The starting design is an antibody Fv directed at a bacterial thioredoxin-dependent peroxiredoxin, an enzyme that reduces peroxides. All structures here are models, and every effect on binding is a computed judgement of the modelled interface, with nothing measured.

Target sequence: MNSETIRGIIIGKPAPAFTLQDNSGNFFNFLESIKVSPAILVFYLGDFTPVCTKQLCDYRDHIEQFHNLGMQLFGISKNDRASHKKFAEEHRFPFPLLTDPNNKVAKQYGCSSLFMLGNISRAVFIVNTKGIILYRYIEPTIITRRTSNDLVKVVHQLRENKLI

Starting design: VH: QVQLQQPGTELVKPGASVKLSCKASGYTFTDYLMHWVKQRPGQGLEWIGHIYPGGEETNYNEKFKRMATLTVDKSSSTAYMQLSSLTSEDSAVYYCARLSDDGFYYLDYWGQGTSVTVSS VL: EIQMTQTTSSLSASLGDRVTISCRASQDINKELNWYQQKPDGTVKLLIYYASNLASGVPSRFSGSGSGTDYSLTISNLEQEDIATYFCQQSLIILITFGGGTKLEIK

Residues are numbered sequentially along each chain, without an antibody numbering scheme. The heavy chain sits mainly over a loop near the target's N-terminus, which presents Arg7, Ile10, Ile11 and Lys13. The light chain lies along the target strand bearing Leu134, Tyr135 and Tyr137, and reaches the C-terminal helix. Each round tests one mutation on the current lead, which at first is this design.

## Round 1: heavy-chain Y105K

Heavy-chain Tyr105, in CDR-H3, packs against target Ile10 and Ile11. Replacing it with lysine is predicted to impair binding, so the tyrosine stays.

The lysine still touches Ile11 but loses Ile10, and its positive charge lies close to target Arg136. Repulsion is a likely cause, perhaps compounded by the loss of the salt bridge between light-chain Glu32 and target Arg7.

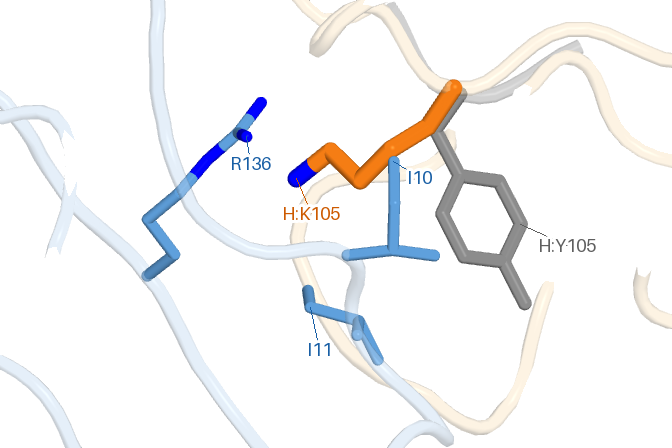
Heavy-chain Y105K with the old side chain in gray, the new one in orange, and target Ile10, Ile11 and Arg136 in blue. These views use one predicted model apiece and draw its polar contacts as dashes; the text follows the consensus of the predictions, so the two can differ.

## Round 2: heavy-chain Y52L

In CDR-H2, heavy-chain Tyr52 rests on target Lys13 and Pro14. With leucine in its place, predicted affinity is higher, and Y52L joins the current lead.

The leucine packs on Pro14 alone. A compact aliphatic side chain may fit this edge of the loop more easily than an aromatic ring, though no new contact accounts for the gain.

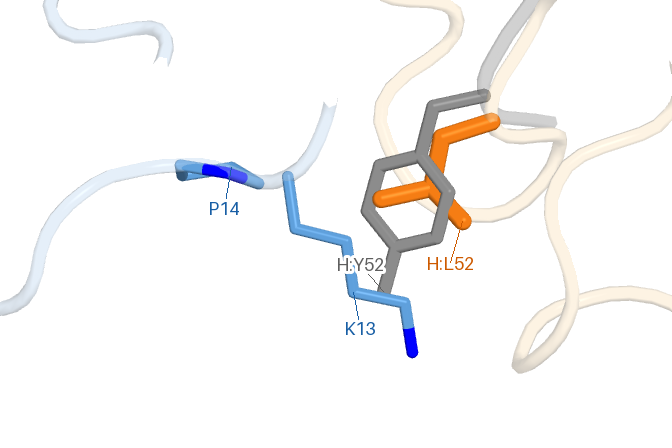
Heavy-chain Y52L beside target Lys13 and Pro14.

## Round 3: heavy-chain D31M

Heavy-chain Asp31, in CDR-H1, hydrogen-bonds to target Lys13 through its backbone. The methionine variant is expected to be a weaker binder and is set aside.

The backbone bond survives, while a salt bridge that the current lead makes elsewhere, from light-chain Asp28 to target Arg146, disappears. Removing a negative charge in the general vicinity of Lys13 may be the cost, although direct contacts do not show this.

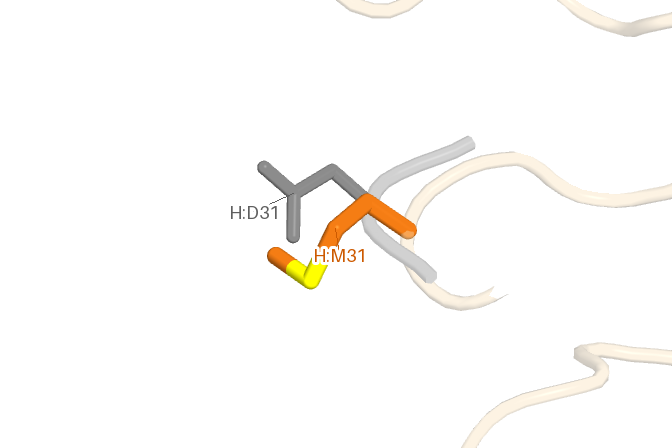
Heavy-chain D31M, with no target residue near enough to be drawn.

## Round 4: heavy-chain D101E

Heavy-chain Asp101, in CDR-H3, forms a salt bridge with target Lys13. Lengthening it to glutamate is predicted to be neutral, and the current lead keeps aspartate.

Glutamate makes the same bridge. The flexible lysine can presumably meet a carboxylate at either length.

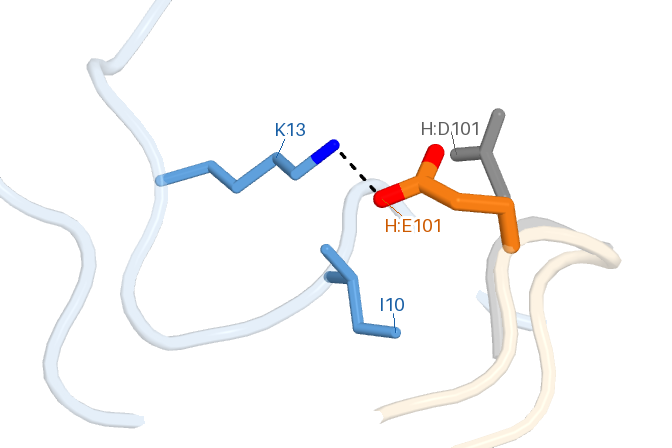
Heavy-chain D101E with target Ile10 and Lys13.

## Round 5: heavy-chain L99F

At the base of CDR-H3, heavy-chain Leu99 packs against target Ile10. When it becomes phenylalanine, the modelled interface deteriorates sharply, and the mutation is dropped.

The ring still contacts Ile10, and heavy-chain Tyr105 even gains hydrogen bonds to target Arg136 and the backbone of Ile9 and Ile11. The contacts therefore do not explain the result. One possibility is that the larger ring crowds the loop's base and shifts it unfavorably.

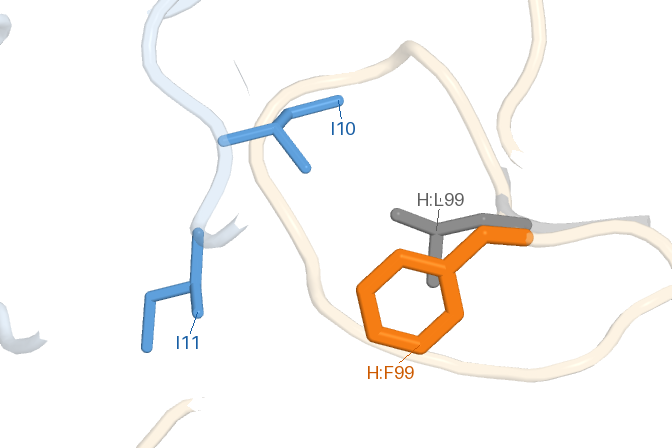
Heavy-chain L99F next to target Ile10 and Ile11.

## Round 6: heavy-chain D31E

This round returns to heavy-chain Asp31 and its backbone bond to target Lys13, now with glutamate. Predicted affinity is essentially unchanged, so aspartate remains.

As with methionine, the backbone bond holds and the bridge from light-chain Asp28 to target Arg146 is lost. That loss alone is thus unlikely to explain the methionine result. The comparison points instead to a preference for negative charge at heavy-chain position 31.

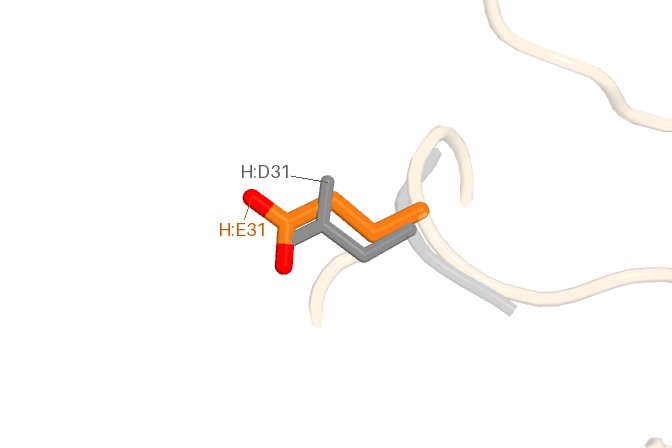
Heavy-chain D31E, shown without target residues because none lies close enough.

## Round 7: heavy-chain D102Q

Heavy-chain Asp102, in CDR-H3, has no consistent contact with the target. Exchanging it for glutamine is predicted to be deleterious, and the current lead stands.

The glutamine only grazes target Ile10, which offers little explanation. The aspartate may help shape the loop or complement nearby basic target residues from a distance.

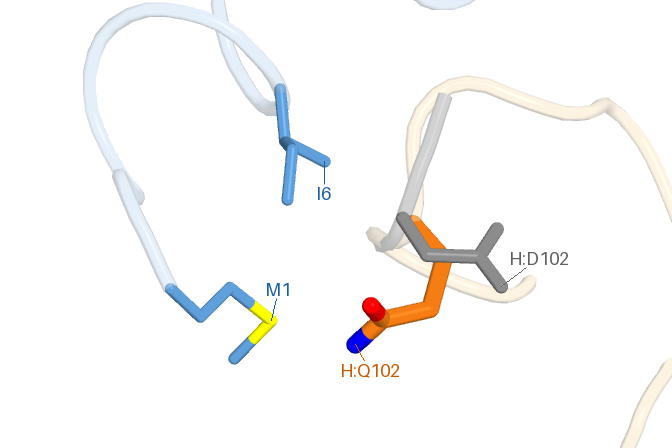
Heavy-chain D102Q with target Met1 and Ile6.

## Round 8: heavy-chain D101S

Here heavy-chain Asp101, the salt-bridge partner of target Lys13, becomes serine. Predicted affinity is lower, and the mutation is not kept.

Short and uncharged, serine makes no lasting contact with the target. Since glutamate is tolerated, the charge appears to matter more than the exact length.

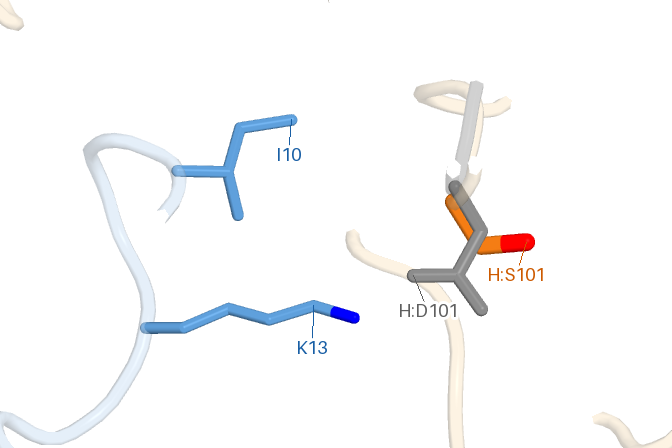
Heavy-chain D101S near target Ile10 and Lys13.

## Round 9: light-chain L92W

Light-chain Leu92, in CDR-L3, lies against target Tyr135 and Tyr137. Tryptophan here is predicted to impair binding, so leucine is retained.

The indole packs on both tyrosines, but light-chain Asp28 loses its hydrogen bond to target Tyr137 and its bridge to Arg146. Heavy-chain Glu62 also leaves target Asn161. The extra bulk may disturb how the Fv seats on the strand.

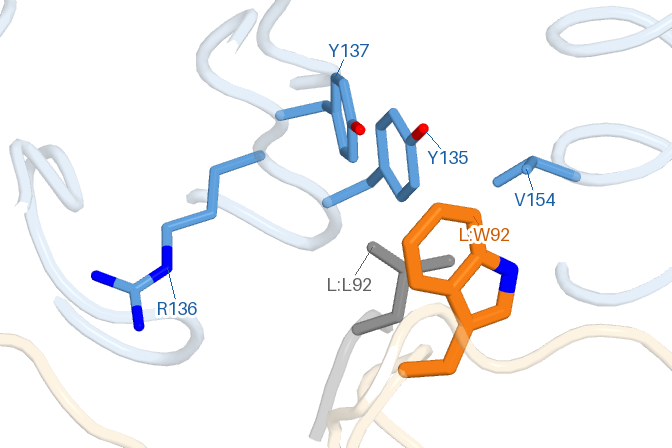
Light-chain L92W among target Tyr135, Arg136, Tyr137 and Val154.

## Round 10: light-chain L92V

The same light-chain Leu92, packed on target Tyr135 and Tyr137, now changes to valine. The modelled interface improves, and L92V is carried forward alongside heavy-chain Y52L.

Valine keeps Tyr135, gives up Tyr137 and gains a backbone-to-backbone hydrogen bond with target Arg136. A smaller, β-branched residue plausibly lets CDR-L3 settle closer to the strand, which also fits the tryptophan result. The gain comes even though heavy-chain Phe104 and light-chain Tyr50 stop packing on target Arg7.

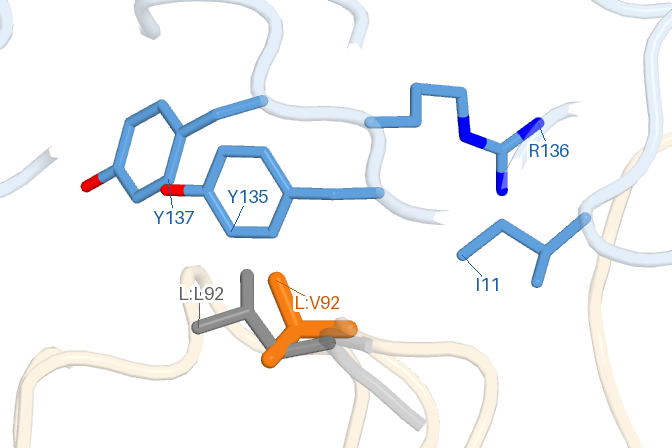
Light-chain L92V with target Ile11, Tyr135, Arg136 and Tyr137.

## Round 11: light-chain N30T

In CDR-L1, light-chain Asn30 packs on target Tyr137 and hydrogen-bonds to the backbone of Ile138. The threonine variant is expected to be a weaker binder and goes no further.

Threonine preserves the packing but not the hydrogen bond, probably because its hydroxyl cannot reach as far as the amide. Among other shifts, light-chain Asp28 also loses its hydrogen bond to Tyr137.

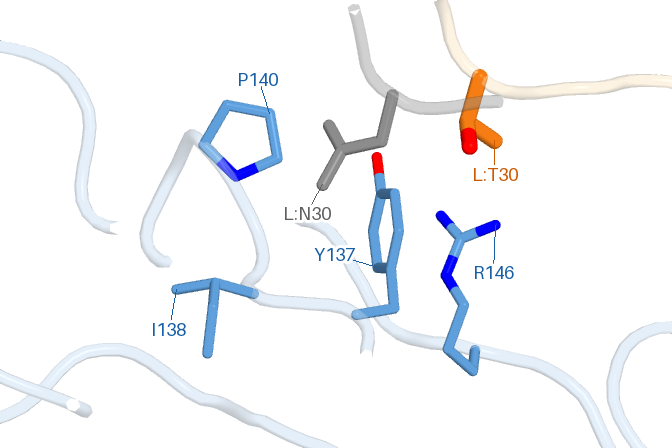
Light-chain N30T beside target Tyr137, Ile138, Pro140 and Arg146.

## Round 12: light-chain D28W

Light-chain Asp28, also in CDR-L1, packs on and hydrogen-bonds to target Tyr137, and forms a salt bridge with Arg146. Mutation to tryptophan is predicted to be strongly deleterious, leaving the current lead unchanged.

The tryptophan hardly reaches Tyr137 and replaces neither polar interaction. This site seems to suit a small acidic group, and a new contact between light-chain Ile93 and target Val154 does not compensate.

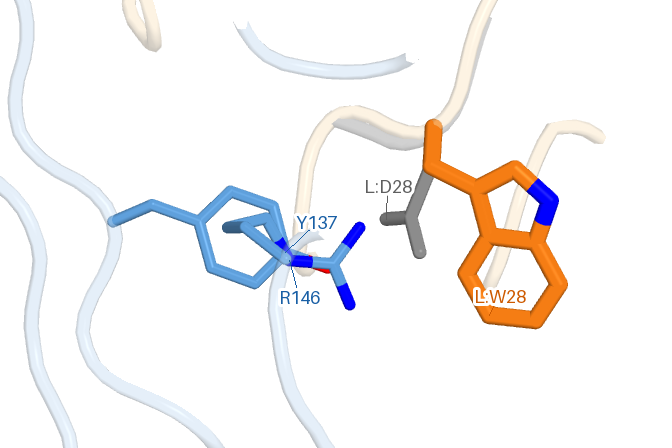
Light-chain D28W with target Tyr137 and Arg146.

## Round 13: heavy-chain Y105D

Heavy-chain Tyr105, still resting on target Ile10 and Ile11, is replaced with aspartate. This is predicted to be beneficial, and Y105D enters the current lead.

Aspartate keeps both packing contacts, hydrogen-bonds to the Ile11 backbone and forms a salt bridge with target Arg136. Heavy-chain Gly103 loses its backbone bond to Arg136, while target Arg7 regains heavy-chain Phe104 and a bridge to light-chain Glu32. Given the opposite result with lysine, pairing with Arg136 is the likely reason for the gain.

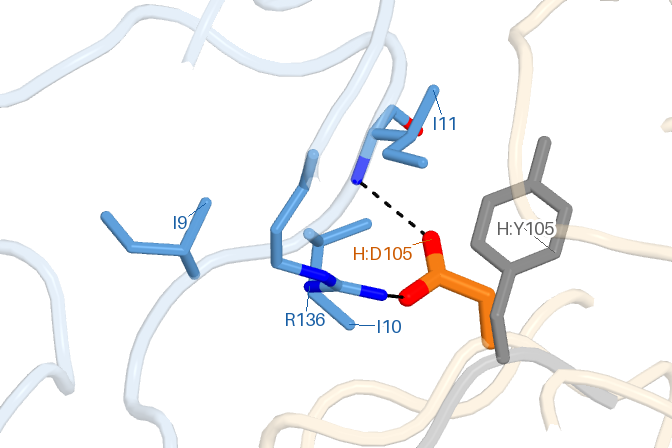
Heavy-chain Y105D with target Ile9, Ile10, Ile11 and Arg136.

## Round 14: light-chain N30R

Light-chain Asn30, which touches target Tyr137 and bonds to the Ile138 backbone, becomes arginine. Predicted affinity is much lower, and asparagine is kept.

Arginine still packs on Tyr137, but it loses the hydrogen bond and brings a positive charge near target Arg146. Heavy-chain Asp105 also slips off target Ile10 and Ile11. Both substitutions at light-chain position 30 forfeit the Ile138 bond, and added repulsion may explain why arginine fares worse.

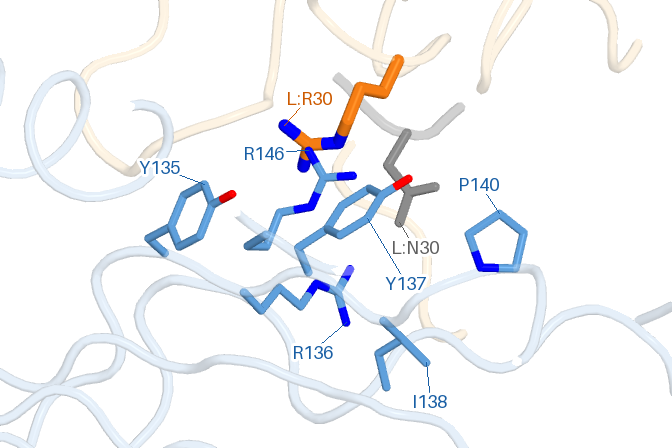
Light-chain N30R among target Tyr135, Arg136, Tyr137, Ile138, Pro140 and Arg146.

## The resulting design

The best design carries heavy-chain Y52L/Y105D and light-chain L92V. It is expected to be a much stronger binder than the starting Fv, and its interface is modelled with confidence.

Final design: VH: QVQLQQPGTELVKPGASVKLSCKASGYTFTDYLMHWVKQRPGQGLEWIGHILPGGEETNYNEKFKRMATLTVDKSSSTAYMQLSSLTSEDSAVYYCARLSDDGFDYLDYWGQGTSVTVSS VL: EIQMTQTTSSLSASLGDRVTISCRASQDINKELNWYQQKPDGTVKLLIYYASNLASGVPSRFSGSGSGTDYSLTISNLEQEDIATYFCQQSVIILITFGGGTKLEIK

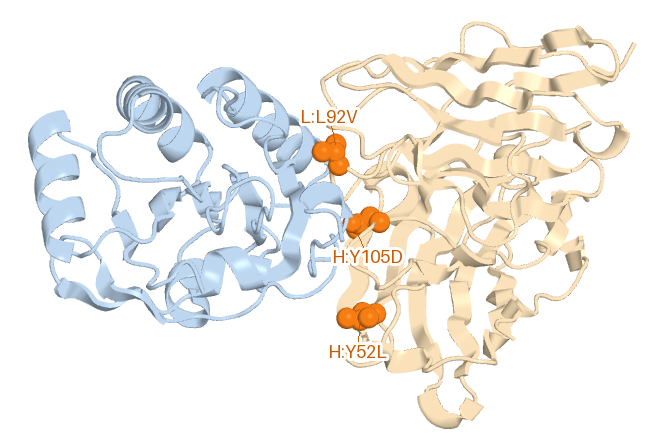
The whole final complex, with the target in pale blue, the binder in pale orange and the side chains that differ from the start as orange spheres.

## What this target wants

The predictions favor acidic side chains facing the target's basic residues. Heavy-chain position 101 meets Lys13 with either aspartate or glutamate, heavy-chain Asp105 pairs with Arg136, and light-chain Glu32 bridges Arg7 and Arg136. Acids are also preferred at heavy-chain positions 31 and 102, for less clear reasons.

Along the target strand, the models favor compact residues that hydrogen-bond: light-chain Asp28 to Tyr137, Asn30 to the Ile138 backbone, and Val92, through its own backbone, to Arg136. Light-chain Ile93 and Ile94, which were not varied, supply hydrophobic packing around target Ile11, Leu134 and Tyr135. Leucine is preferred to the aromatic alternative at heavy-chain positions 52 and 99.

The predictions argue against positive charge near target Arg136 or Arg146, against stripping the acids from heavy-chain positions 31, 101 and 102, and against bulky rings at heavy-chain position 99 or light-chain positions 28 and 92.